A tryptophan sits on a β-strand of the lasso peptide biosynthesis PqqD family chaperone from Nocardia, with a glutamate and a tyrosine just before it and an arginine just after. This run of aromatic and charged side chains, along with a neighboring strand, loops and a helix, forms the site for a 122-residue nanobody. All structures and binding outcomes here are computed predictions, and none comes from an experiment.

The target sequence: MDTTTPRPGLSFVRTEYGGVVLDLKQGEYWRLNPVGAEVFASLLAGDAADPVAAVLDRFDVDAVTAQRDVAELVSHLRAVGLVPS

The starting nanobody: QVQLVESGGGLVQAGGSLRLSCAASGFTVSDYDMAWFRRAPGKEREFVAAILTIEGLTFYTDSVKGRFTISRDHAKNTVSLQMNSLRPEDTAVYYCAARRPVIDGGQGPYYWGQGTRVTVSA

Co-folded model of the target and the binder:
Amino acid sequence: MDTTTPRPGLSFVRTEYGGVVLDLKQGEYWRLNPVGAEVFASLLAGDAADPVAAVLDRFDVDAVTAQRDVAELVSHLRAVGLVPS
Amino acid sequence: QVQLVESGGGLVQAGGSLRLSCAASGFTVSDYDMAWFRRAPGKEREFVAAILTIEGLTFYTDSVKGRFTISRDHAKNTVSLQMNSLRPEDTAVYYCAARRPVIDGGQGPYYWGQGTRVTVSA
């Protein structure tokens, strides 16, 4: 899987049920569910990141489901402008 | 009908304090994400602070962090911005804004107040 790094200028805050991605310059934020928060946190780790492994470690899902869900989430993050195309 | 009315602006010397208030009607402030923005003379409106419905999470632009505090008063249905250690560059019209929270990365439009002017003199 190619490394997918969130665009610069973002901050990430974990919450009890997931997380929030912040763009402090623009005053924008995006709410993430628990799986989304783990994936985004992994993507922030950069080239060493393995978001599928992070999902498998934290949640009771099989590998095929985790791979599909990560791919769909990354596609969504690109669509909303949090990850470059 | 959603309405936001700011108050508490005025003239203050550098190093001083002001407390802005935003009275909300047509919705309950605890059900909305609330924010303050400001527009300095000759500049575009910029983000200052927000308080989210999620666990009361707050965040601030870097230039005001440690000096400004956003808070909610559920009984009065207001949001406030306590501004301490004010500087001339904090001079601006301050706007209250509200947004319905959206799950999973969606965003709704802001509702805006009319603004309250803050002037910080040297």

Residues are numbered sequentially along each chain, not by an antibody scheme. Each design is built on the best one so far, the baseline, and compared with it.

The first design makes I54V in the nanobody's CDR2, where isoleucine rests against the target's T15 and R31. Predicted binding is essentially unchanged, and the baseline stays. Valine keeps the R31 contact and loses T15, which suggests that reaching T15 from here is worth little.

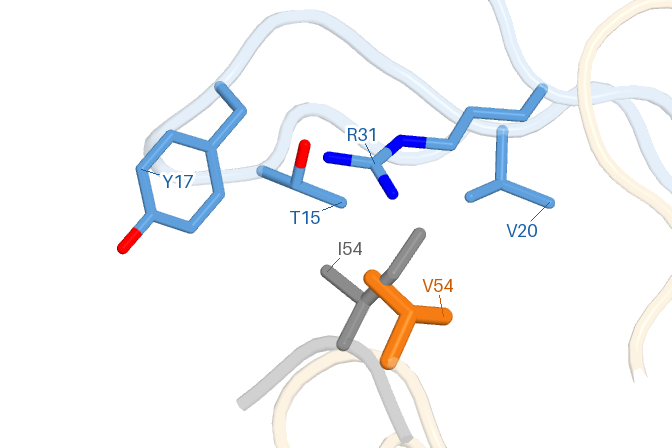
I54V beside T15, Y17, V20 and R31, with the old side chain in gray, the new one in orange and target residues in blue. In every panel, a dashed line is a polar contact in that particular model; the text counts only contacts that most of the models share.

In CDR3, P101W replaces a proline that lies against the target's R31. The design underperforms in silico, and its placement on the target is too uncertain to read contacts from. Proline may help shape the loop, or tryptophan may simply be too large.

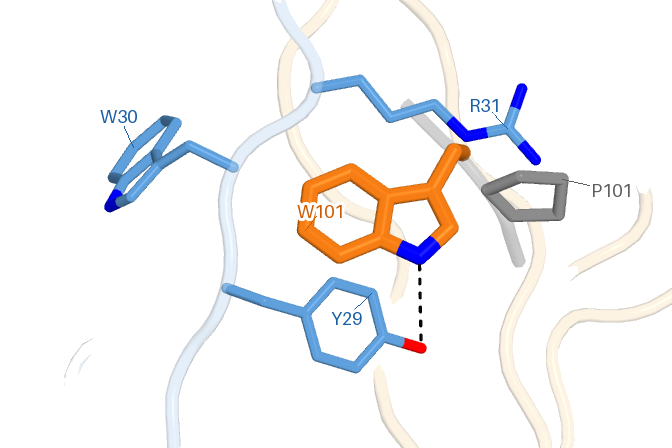
P101W with target residues Y29, W30 and R31.

G105L adds a side chain to a CDR3 glycine whose backbone hydrogen-bonds to the backbone of the target's R31. Predicted binding is greatly improved, and this becomes the baseline. Leucine keeps that bond and nestles among the target's W30, L32, H76 and L77, probably filling a largely hydrophobic hollow between strand and helix that glycine leaves empty. Elsewhere, the binder's Q107 gains a hydrogen bond to the target's E28, while binder residues F47 and D104 lose contacts with L24 and H76, respectively.

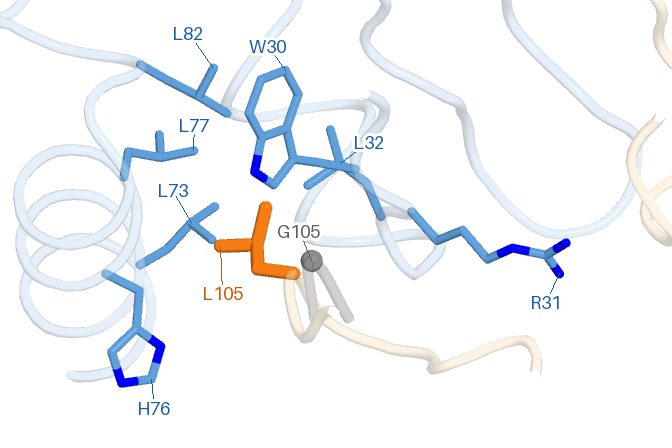
G105L among target residues W30, R31, L32, H76 and L77.

Back in CDR2, L57I alters a leucine that touches the target's V13 and V20. The modelled interaction gets stronger, so I57 is carried forward. Isoleucine itself keeps only V13, but its neighbors rearrange: the binder's E55 gains a salt bridge to the target's R31 and contact with V20, while a few other CDR2 contacts lapse. The benefit may come from how the loop settles around a β-branched residue.

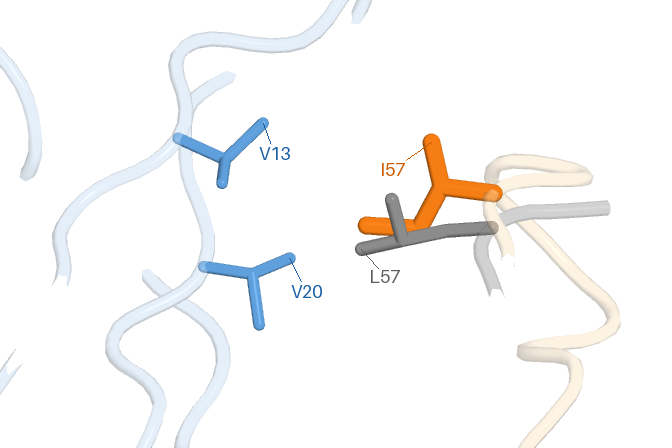
L57I next to the target's V13 and V20.

V102K/I103F/Y110R changes three CDR3 residues at once. The valine and isoleucine only graze the target's R31, and the tyrosine only brushes G27 and Y29. The combination outperforms the baseline in silico and takes its place. The binder's R110 forms a salt bridge with the target's E28 and a hydrogen bond to the G27 backbone, F103 leans on R31, and K102 stays peripheral. The gain comes even though the binder's L105 loses its backbone bond and its L77 contact, and I54 lets go of R31. The new charge pair is a plausible cause, but the three contributions cannot be separated.

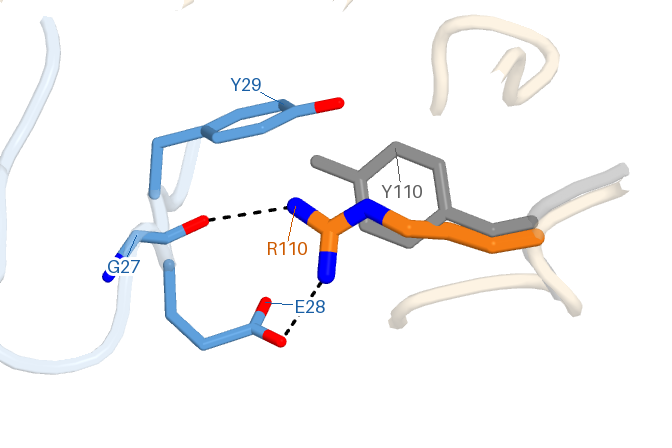
Y110R with target residues G27, E28 and Y29.

R99W puts tryptophan in place of a CDR3 arginine that also forms a salt bridge with the target's E28. Predicted binding is sharply reduced, and no reliable bound arrangement emerges. Losing the charge and adding a bulky ring could both contribute.

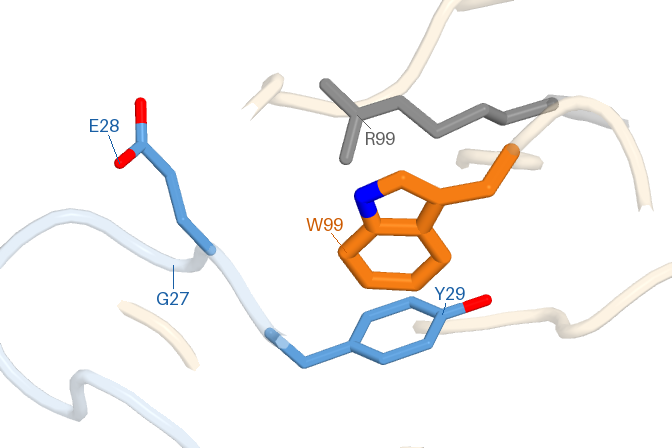
R99W near the target's G27, E28 and Y29.

I57Y revisits a CDR2 isoleucine that, in the current baseline, only skims the target's V20. The substitution is predicted to be deleterious. Tyrosine reaches the target's V13, while the binder's framework residue F47 loses its contact with Q26. A large ring here may nudge the nanobody out of position.

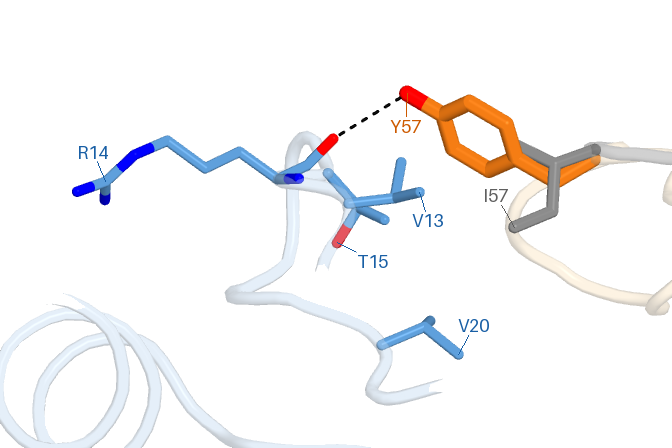
I57Y alongside target residues V13, R14, T15 and V20.

F103L removes the CDR3 aromatic ring that lies on the target's R31. It is predicted to be neutral, and F103 stays. Leucine makes only faint contact with R31, while the binder's L105 regains the target's L77. Either the two effects offset each other or the ring contributes little.

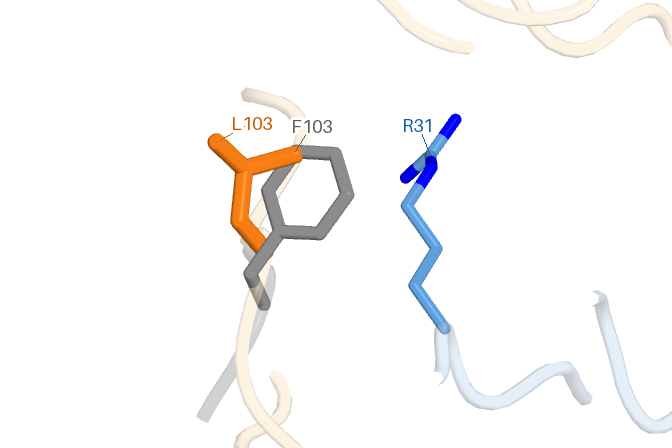
F103L beside the target's R31.

With R99Y, tyrosine replaces the arginine paired with the target's E28. The modelled interaction gets much weaker, leaving no dependable picture of the complex. Two different neutral aromatics now fare alike, which is consistent with a need for arginine's charge or its slender reach.

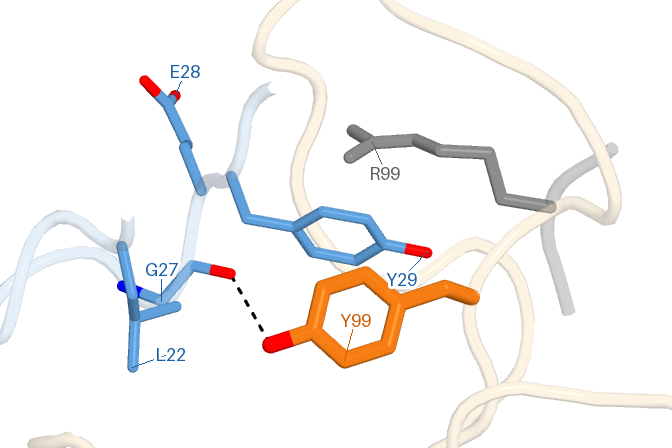
R99Y with target residues L22, G27, E28 and Y29.

F59R swaps out a CDR2 phenylalanine that sits against the target's L22, L24 and Y29. It is predicted to impair binding severely. Arginine still touches both leucines but loses Y29, and other CDR2 contacts reshuffle. A charged group is probably a poor substitute for a ring on this greasy patch.

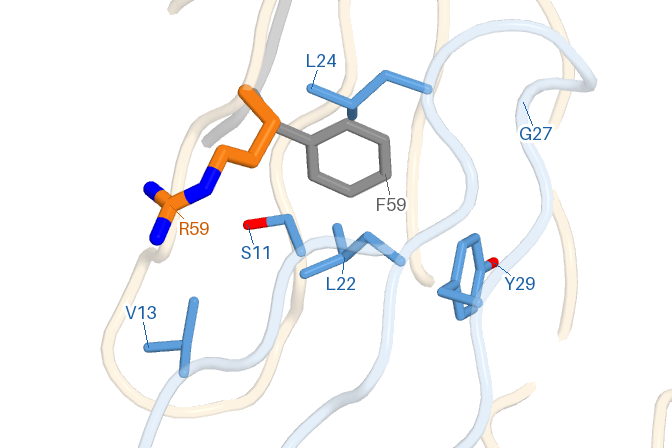
F59R and nearby target residues, including L22, L24 and Y29.

L52D introduces an acid where a CDR2 leucine contacts the target's V20 and Y29. This design falls far below the baseline in silico, with no well-defined binding geometry. Aspartate would give up hydrophobic contact and probably bury a charge.

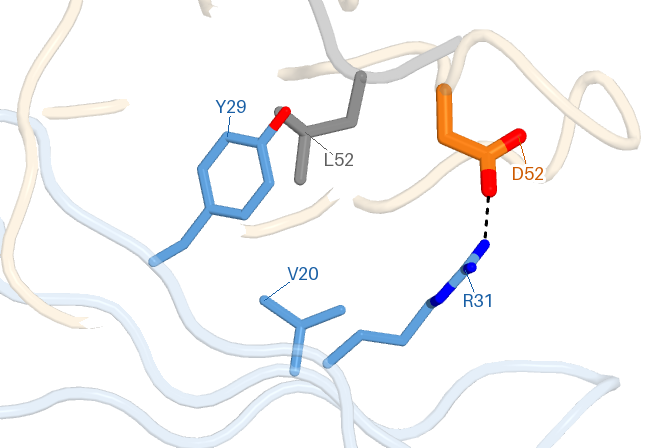
L52D with the target's V20, Y29 and R31.

K102V/Q107G/R110Y returns two CDR3 positions to their starting residues and removes the side chain from a third. In the baseline, K102 hardly meets the target, and R110 binds its G27 and E28. The binder's Q107 hydrogen-bonds to E28 and the Y29 backbone while resting on W30. Predicted binding is greatly reduced. Glycine makes no lasting contact, tyrosine keeps the G27 bond without the salt bridge, and valine remains marginal. Losing two partners of E28 together is a likely cause, though no single substitution can be blamed.

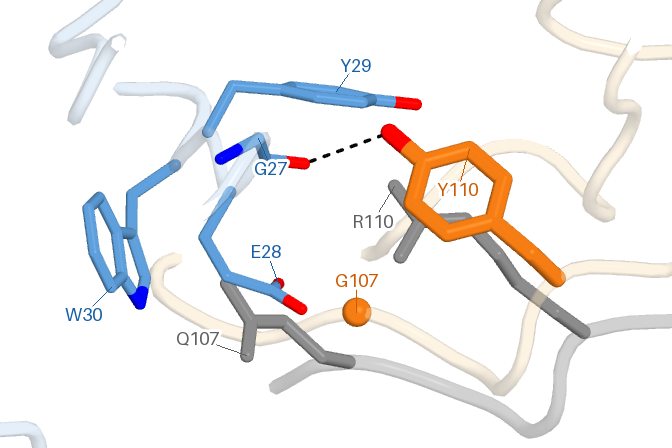
R110Y and Q107G along target residues G27, E28, Y29 and W30.

I57F places phenylalanine at the CDR2 position where isoleucine lightly touches the target's V20. The modelled interaction gets weaker. The ring reaches the target's V13, V20 and L22, but binder residues F47, I54 and E55 lose contacts with Q26, Y17 and T15, respectively. As with tyrosine, extra local contact seems to come at the expense of the surrounding fit.

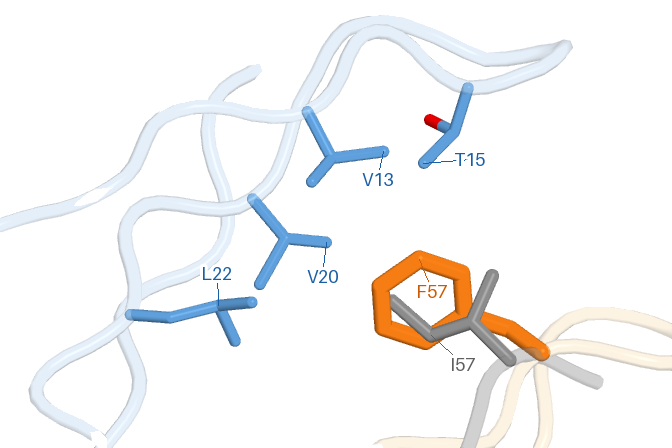
I57F among target residues V13, T15, V20 and L22.

Q107Y changes only the glutamine that links CDR3 to the target's E28, Y29 and W30. It is predicted to be strongly deleterious. Tyrosine still lies against W30 but makes neither hydrogen bond, suggesting that the polar bonds of the amide are what make glutamine valuable here.

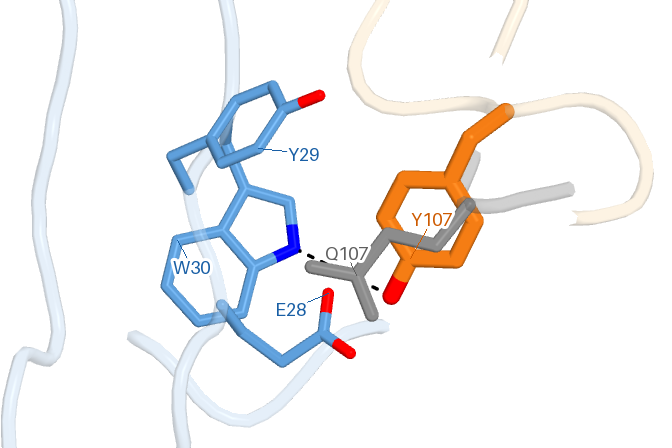
Q107Y beside the target's E28, Y29 and W30.

L52K puts a positive charge in place of the leucine that meets the target's V20 and Y29. Predicted binding drops steeply, and the nanobody cannot be placed with confidence. Since aspartate fares similarly, this spot appears to reject charge of either sign.

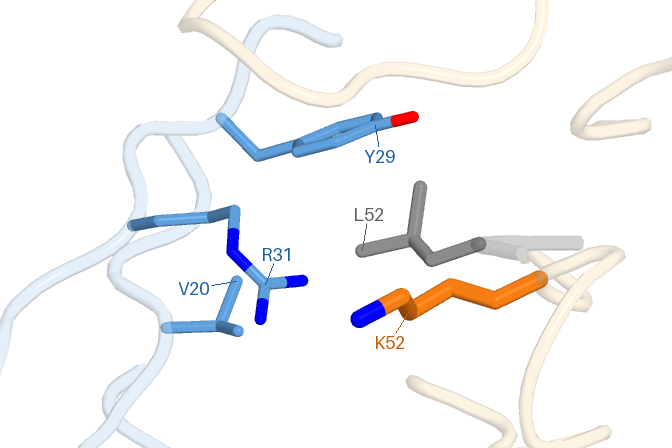
L52K near target residues V20, Y29 and R31.

I54Q brings a polar side chain to the CDR2 position where isoleucine now rests on the target's Y17. The modelled interaction is about as strong as before, and I54 is retained. Glutamine scarcely reaches Y17, so this result, like the earlier valine, points to a tolerant position.

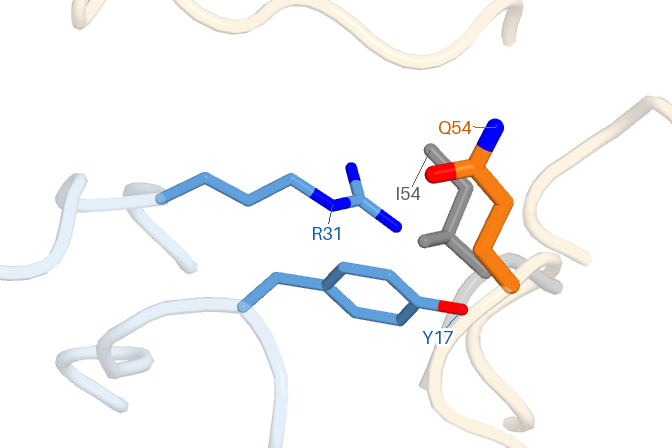
I54Q with the target's Y17 and R31.

D33P/L52I/R99K spans all three CDRs. In CDR1, D33 hydrogen-bonds to the target's Y29 and forms a salt bridge with R31. The binder's L52 touches V20 and Y29, and its R99 pairs with E28. The design underperforms by a wide margin in silico and yields no trustworthy complex. Proline cannot make aspartate's polar contacts, but the two conservative substitutions could also be costly.

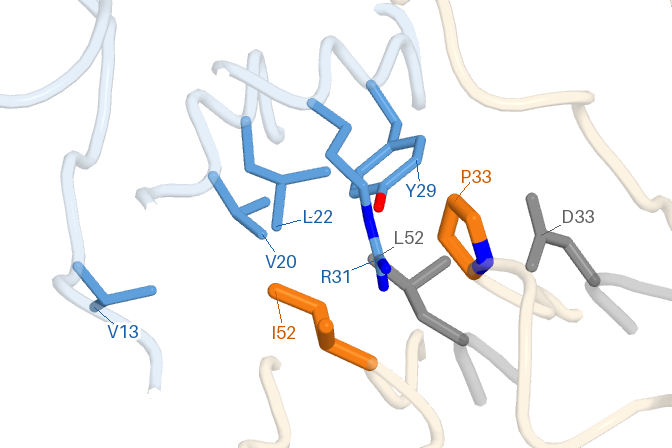
L52I and D33P with target residues V13, V20, L22, Y29 and R31.

L52Y sets an aromatic ring where leucine fits against the target's V20 and Y29. It is predicted to impair binding heavily, and the bound structure is uncertain. Tyrosine carries no charge, so size and shape probably matter here as well as polarity.

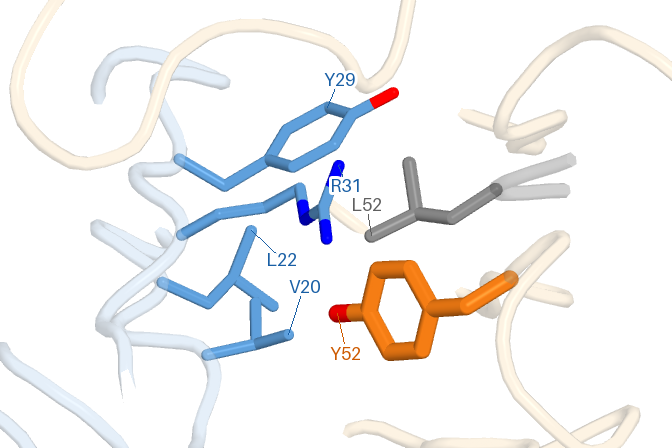
L52Y alongside the target's V20, Y29 and R31.

E55D/R99K/R110I alters three salt-bridging residues. The binder's E55 pairs with the target's R31 and touches T15 and V20, while both arginines pair with E28. The modelled interaction becomes far weaker, with no clear arrangement to inspect. Two shortened side chains and one lost charge may disrupt these pairings, but their separate effects are unknown.

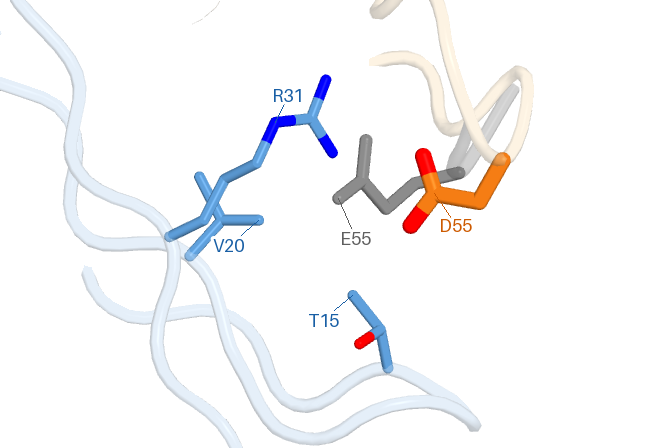
E55D near target residues T15, V20 and R31.

The best design overall is the baseline carrying L57I/V102K/I103F/G105L/Y110R. Its predicted binding is greatly improved over the starting nanobody, and its interface is modelled with confidence.

Its sequence: QVQLVESGGGLVQAGGSLRLSCAASGFTVSDYDMAWFRRAPGKEREFVAAILTIEGITFYTDSVKGRFTISRDHAKNTVSLQMNSLRPEDTAVYYCAARRPKFDLGQGPRYWGQGTRVTVSA

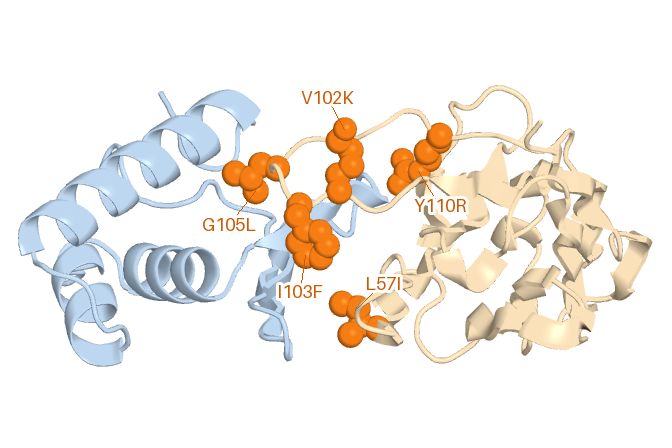
The whole final complex, with the target in pale blue, the binder in pale orange and side chains that differ from the start as orange spheres.

Against this target, the predictions favor a binder that meets the strand from E28 to R31 with complementary polar groups and covers the hydrophobic surfaces on either side. The clearest single gain is leucine at binder position 105, against the target's W30 and H76. In CDR2, leucine at 52 and phenylalanine at 59 cover the patch formed by the target's V20, L22, L24 and Y29, and isoleucine is the best of the residues tried at 57.

Around the target's E28, the predictions favor arginine at binder position 99 and glutamine at 107. They also support R110 there, and the acids D33 and E55 opposite the target's R31, although those three are only varied in combinations. Binder positions 54 and 103 tolerate the substitutions tried, and 102 makes little contact. The changes to avoid for predicted binding are a charge or a large ring at 52, arginine at 59, and the bulky aromatics tried at 57, 99, 101 and 107.